The target is a bacterial toxin of the death-on-curing family, part of a type II toxin-antitoxin system.

Target sequence: MKEPRWVPDQAVIAIHDELIAEHEGDSGLRDPGLLAASLARPKNVFTYTDNATLCDLAAAYAFGLAKNHAFVDGNKRIALAVIDVFLPSTARRLTPNSWNRC

The binder is a nanobody, starting from this sequence: EVQLVESGGGLVQPGGSLRLSCAASGYTVSDYYNGWYRQAPGKGREFVAAIDSDGNTYYADSVKGRFTISRDNSKNTVYLQMNSLRAEDTAVYYCAAYDLVLLSGEYWGQGTQVTVSS

Predicted structure:
Amino acid sequence: MKEPRWVPDQAVIAIHDELIAEHEGDSGLRDPGLLAASLARPKNVFTYTDNATLCDLAAAYAFGLAKNHAFVDGNKRIALAVIDVFLPSTARRLTPNSWNRC
Amino acid sequence: EVQLVESGGGLVQPGGSLRLSCAASGYTVSDYYNGWYRQAPGKGREFVAAIDSDGNTYYADSVKGRFTISRDNSKNTVYLQMNSLRAEDTAVYYCAAYDLVLLSGEYWGQGTQVTVSS
């Protein structure tokens, strides 16, 4: 597949700040290296997995962000928001919960 | 099978130095993400420093310029050199390791006490 448009690191931080402002919680970054690793995960899947799909790359984003816990709060919320930004509009017509079907 | 054992903590005066060691077994430190975290009484655990498998280092703003993380692959050990210590650095320091390839979990040491006091 063609290399997709990756979500920039600073965009992830900005979206997380906005999510915390809406839902209260600590906006702090718990571990910056775990964030870097989370955002590298889909790029590594793209590079090293034959026939990776956009759904595979979105799953890599969500899994890393949700499981590495790079943020103090809002790790599941940022995982969902990032895949919404990452997936093309036609793929994003599904609700956030339907990315599990990918 | 994975074990992390911290050592090198103690009592030190402000402005002093300590070197913490995290001896690892059951994994190769250069293959994992290795970090130091600390917990002061009545506070949550906070990030201090980390080194990834590529050798990139990360620091909390509160310790930048004073603390240095490193590793010695021949001894399978991660170090935290702490200089210019302050009373606010008083905490239990924990090392941790993460397998960021398999995401198979996180491993923690028992902690070592650092007390900075006159």

The site on the toxin comprises loop residues R30 and D31 and helical residues P32, G33, L34, A36, A37, R41, F63, K67 and N68. Numbering runs sequentially along each chain, without an antibody scheme. Every structure and binding outcome here is computed, not measured. Each mutant is made from, and compared with, the best design so far, called the parent.

## Y33->W

The binder's Y33, in CDR1, hydrogen-bonds to target D31 and the backbone of G33 and L34, and packs against all three. Assume Y33->W is introduced. Is binding predicted to drop?

Yes, sharply, and no reliable pose emerges. Tryptophan may be too bulky to fit so close to the target's backbone.

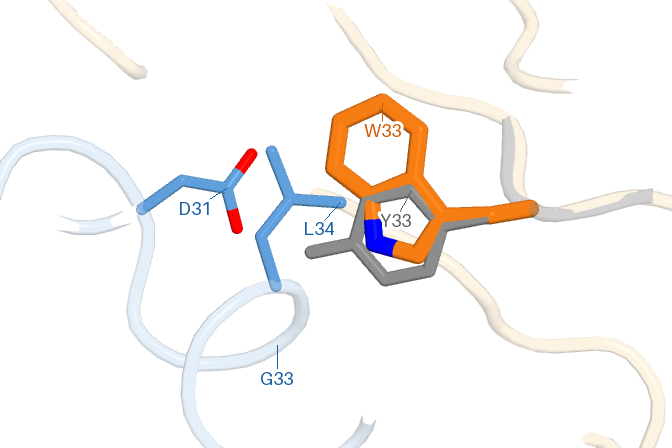
Y33->W overlaid on the parent's pose, with the old side chain gray, the new one orange, and target D31, G33 and L34 blue. Only one of the repeated predictions is pictured each time, with dashes for its possible hydrogen bonds; the discussion ignores those that don't recur across predictions.

## Y58->N

The binder's Y58, in CDR2, rests on target P32 and G33. What is the verdict on Y58->N?

It is predicted to be very detrimental, leaving the pose uncertain. Asparagine is probably too short to cover this patch.

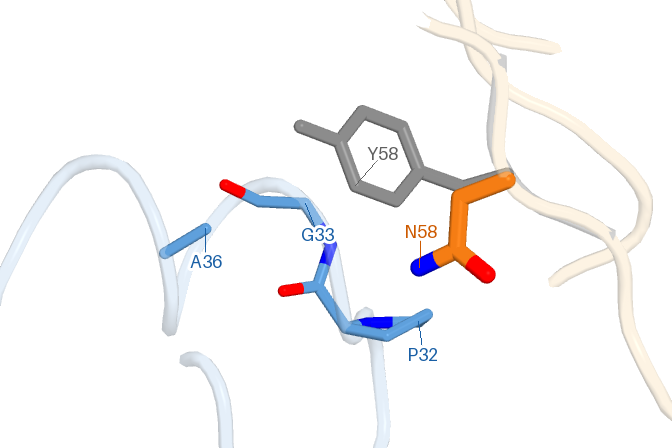
Y58->N overlaid on the parent's pose, near target P32, G33 and A36.

## L100->V

In CDR3, the binder's L100 packs against target L34, and its backbone hydrogen-bonds to R41. Is the L100->V mutant worse at binding than the parent?

Yes, it is predicted to be worse, with no dependable pose. Valine is shorter and branches next to the backbone, which may spoil the fit against L34.

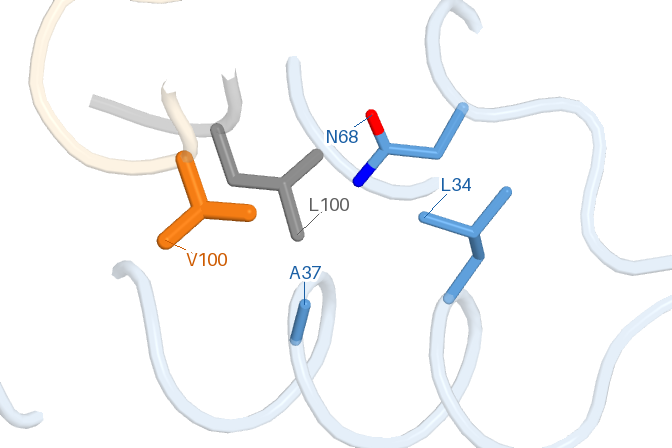
L100->V beside target L34, A37 and N68.

## Y33->F + Y58->R + L103->N

Binder Y33 bonds to target D31, G33 and L34, Y58 covers P32 and G33, and L103, in CDR3, lies against R41 and F63. Would Y33->F + Y58->R + L103->N compromise the binder's hold?

Yes, severely, according to the prediction, which settles on no pose. Phenylalanine cannot hydrogen-bond to D31, and asparagine is a poor partner for F63, but the three effects cannot be separated.

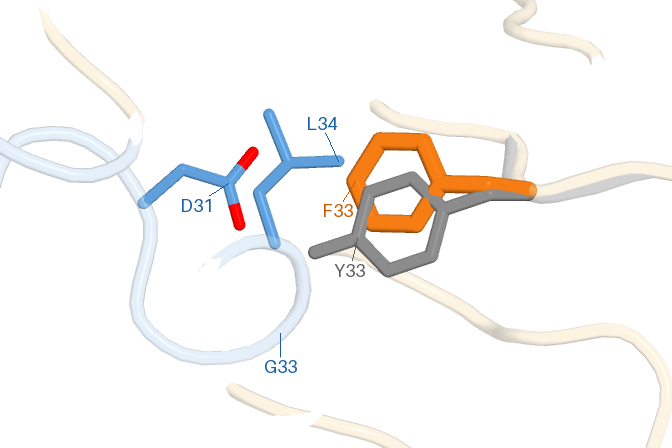
Y33->F overlaid on the parent's pose, near target D31, G33 and L34.

## Y33->E

The binder's Y33 hydrogen-bonds to the acidic target residue D31. Ranking Y33->E against the parent, which binds more strongly?

The parent is predicted to, by far, and the mutant cannot be placed reliably. Glutamate likely brings repulsion where D31 had a hydrogen-bond donor.

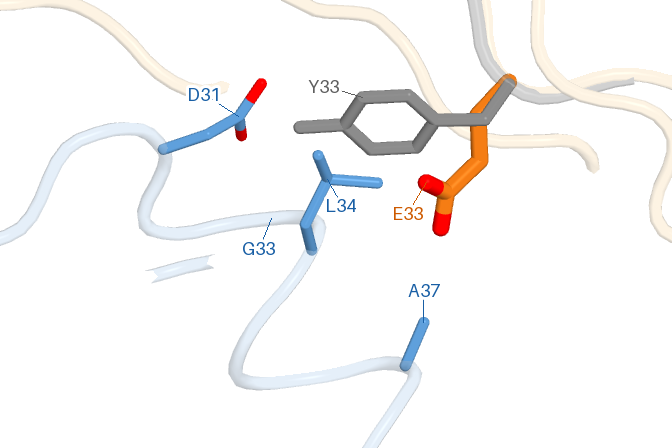
Y33->E overlaid on the parent's pose, near target D31, G33, L34 and A37.

## Y58->L + Y98->P + L103->W

Binder Y58 touches target P32 and G33, Y98 in CDR3 touches L34, and L103 touches R41 and F63. Suppose Y58->L + Y98->P + L103->W is introduced. Is binding predicted to drop?

Yes, steeply, with no clear pose. Proline could distort CDR3 and tryptophan could crowd the interface, though neither is tested alone.

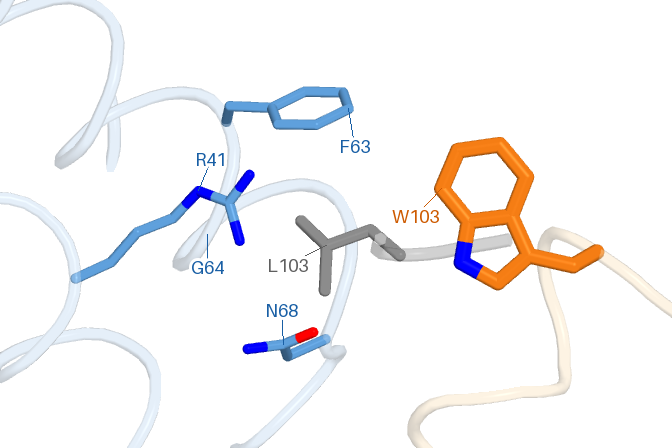
L103->W overlaid on the parent's pose, near target R41, F63, G64 and N68.

## Y98->F

The binder's Y98 packs against target L34. What is the verdict on Y98->F?

It is predicted to be beneficial, and this mutant becomes the parent. F98 keeps the L34 contact, while binder E106 gains a salt bridge to target R30. Removing the hydroxyl may suit the hydrophobic leucine and let CDR3 settle closer to R30.

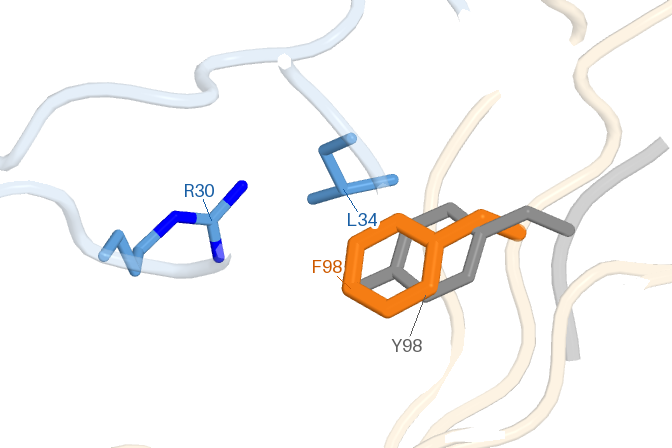
Y98->F beside target R30 and L34.

## Y58->R

In the new parent, binder Y58 rests on target G33. Is the Y58->R mutant worse at binding?

No, it is predicted to be better, and R58 is carried forward alongside F98. Arginine also lies against G33, perhaps using its long stem in place of the ring. However, binder Y33 loses its hydrogen bonds to the backbone of target G33 and L34, so the contacts do not explain the gain.

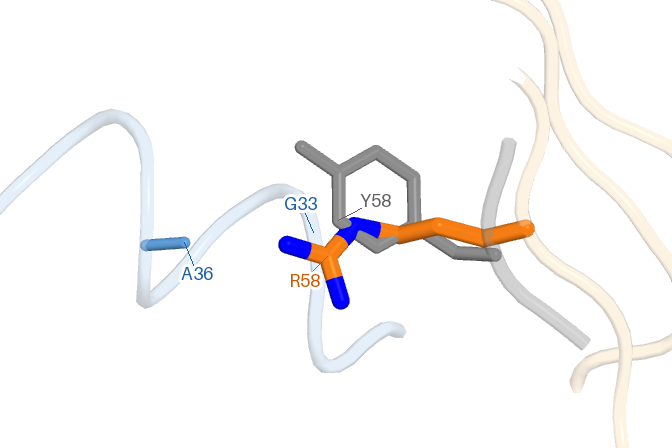
Y58->R beside target G33 and A36.

## Y33->N + L102->F + L103->F

Binder Y33 bonds to target D31 and packs on D31, G33 and L34. L102 grazes target F63, and L103 meets R41, F63 and K67. Would Y33->N + L102->F + L103->F compromise the hold?

Yes, a much weaker hold is predicted, with no trustworthy pose. Losing the ring in CDR1 or adding two in CDR3 could be responsible.

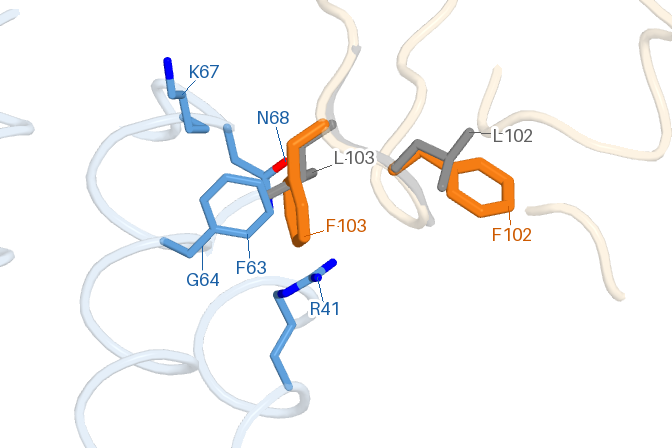
L103->F and L102->F overlaid on the parent's pose, near target R41, F63, G64, K67 and N68.

## L100->I

Binder L100 still packs against target L34, with its backbone bonded to R41. Which binds more strongly, L100->I or the parent?

The prediction heavily favors the parent and leaves the mutant's pose unresolved. Isoleucine matches leucine in size but branches early, like valine, suggesting that shape matters here.

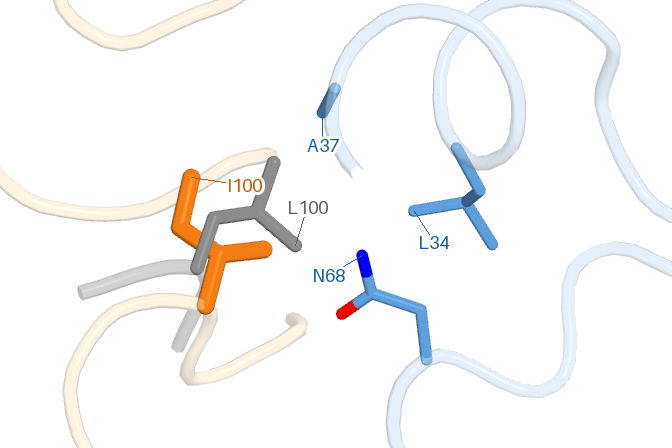
L100->I overlaid on the parent's pose, near target L34, A37 and N68.

## L103->A

Binder L103 lies against target R41, F63 and K67. If L103->A is introduced, is binding predicted to drop?

Yes, greatly, and no firm pose is found. Trimming the side chain to a methyl group may remove packing that this particular parent needs.

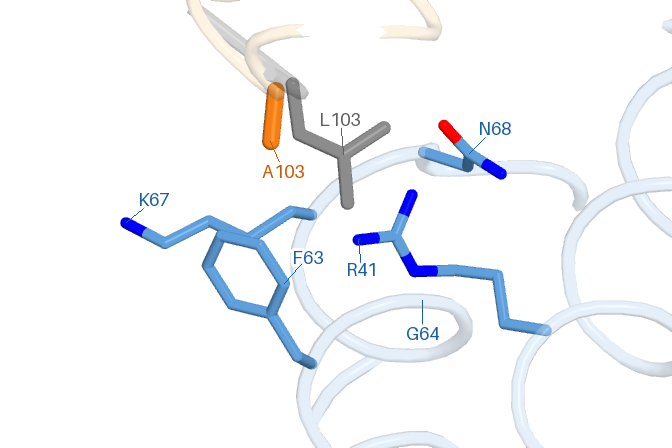
L103->A overlaid on the parent's pose, near target R41, F63, G64, K67 and N68.

## Y33->H

Binder Y33 hydrogen-bonds to target D31 and packs on D31, G33 and L34. What is the verdict on Y33->H?

It is predicted to be strongly detrimental in this parent. Histidine retains a ring and can donate a hydrogen bond, and without a reliable pose the loss remains unexplained.

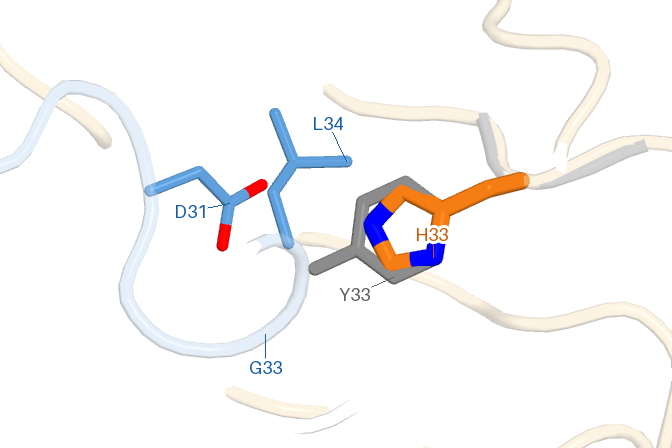
Y33->H overlaid on the parent's pose, near target D31, G33 and L34.

## F98->Y

Binder F98 packs against target L34. Is the F98->Y mutant, which restores the starting residue, worse at binding than the parent?

Yes, it is predicted to be far worse, with an uncertain pose. The hydroxyl again seems unwelcome. This mutant is simply the starting design with R58, so arginine's benefit may depend on F98.

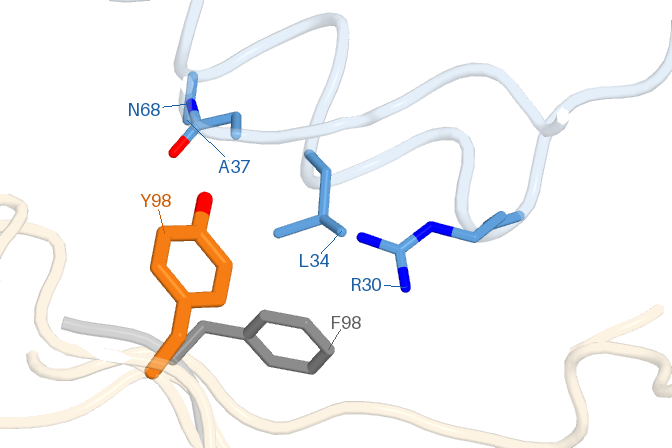
F98->Y overlaid on the parent's pose, near target R30, L34, A37 and N68.

## Y33->H + V101->R + L102->F

Binder Y33 engages target D31, G33 and L34, the backbone of V101 hydrogen-bonds to R41, and L102 only brushes F63. Would Y33->H + V101->R + L102->F compromise the hold?

Yes, it is expected to weaken greatly, and the nanobody is modelled in a different pose. H33 now bonds to and packs against target E18, while F102 rests on R92 and makes a backbone hydrogen bond to R5. R101 makes a backbone hydrogen bond to R92 but brings two positive charges together, which is probably unfavorable. No single replacement can be blamed for the move.

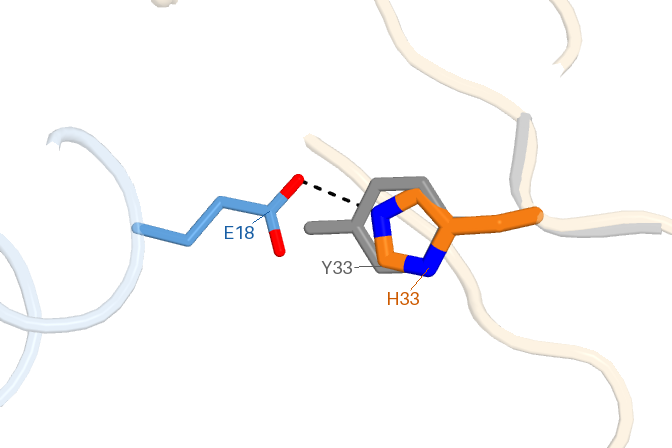
Y33->H near target E18, with the parent overlaid on the new pose.

## F98->D

Binder F98 offers target L34 a nonpolar ring. Ranking F98->D against the parent, which binds more strongly?

The parent is predicted to be much stronger, and the mutant has no convincing pose. Aspartate likely sacrifices the packing and places a charge against a hydrophobic side chain.

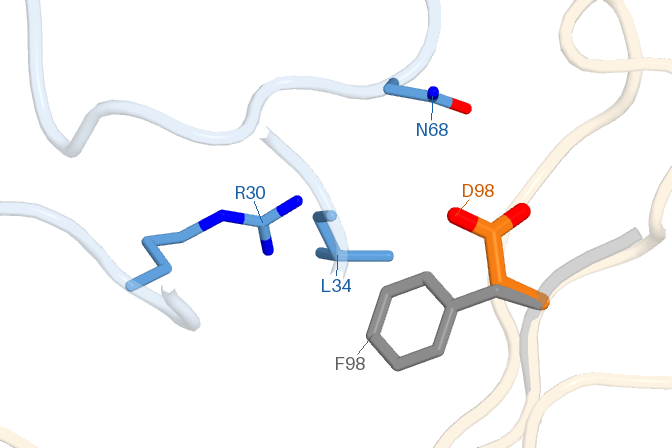
F98->D overlaid on the parent's pose, near target R30, L34 and N68.

## Y33->H + R58->Y + L103->A

Binder Y33 engages target D31, G33 and L34, R58 rests on G33, and L103 meets R41, F63 and K67. Assume Y33->H + R58->Y + L103->A is introduced. Is binding predicted to drop?

No, it is predicted to rise sharply, and all three replacements are kept. H33 preserves the D31 hydrogen bond and the packing on D31, G33 and L34. Y58 spreads over target P32, G33 and A36. A103 touches F63 and K67 but not R41, and binder L100 now reaches target N68.

Y33->H and L103->A each score as large losses when made alone beside R58. Together, and with Y58 restored, the smaller side chains may let the nanobody sit closer, but the credit belongs to the combination.

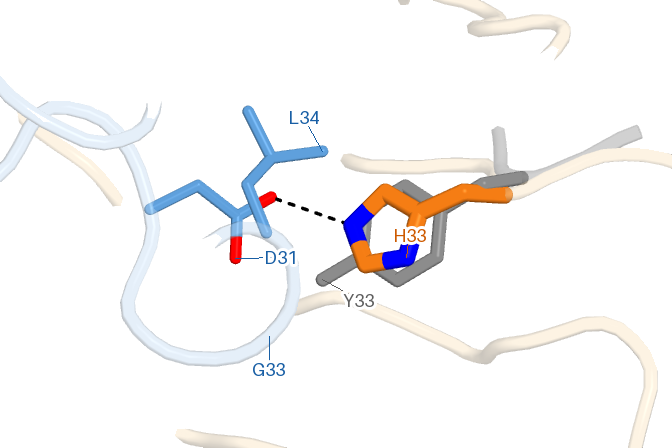
Y33->H beside target D31, G33 and L34.

## What the target asks of a binder

The best design overall carries Y33->H + Y98->F + L103->A relative to the start. It is predicted to bind far better, with a confidently modelled interface.

Its sequence is: EVQLVESGGGLVQPGGSLRLSCAASGYTVSDYHNGWYRQAPGKGREFVAAIDSDGNTYYADSVKGRFTISRDNSKNTVYLQMNSLRAEDTAVYYCAAFDLVLASGEYWGQGTQVTVSS

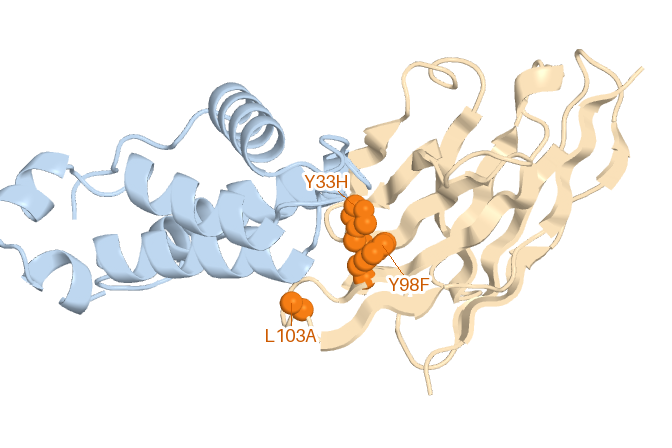
The whole final complex, with the target pale blue, the binder pale orange, and side chains that differ from the start as orange spheres.

The predictions favor a binder that wraps the target from D31 to L34. Target D31 takes hydrogen bonds from a compact ring at binder position 33 and from framework Y37, while framework F47 packs against D31 and P32. Position 58 suits a side chain long enough to cover target G33, with tyrosine in the best design.

Target L34 favors nonpolar partners of a particular shape: phenylalanine at binder position 98 and leucine at 100. The backbone of binder L100 and V101 hydrogen-bonds to target R41, and binder E106 pairs with target R30. Alanine at 103 suits target F63 and K67, but is favored only in the company of H33 and Y58.

The predictions argue against tryptophan or glutamate at binder position 33, asparagine at 58, a hydroxyl or negative charge at 98, and valine or isoleucine at 100. They also caution against discarding a replacement on the evidence of one parent, since its value can change with the rest of the interface.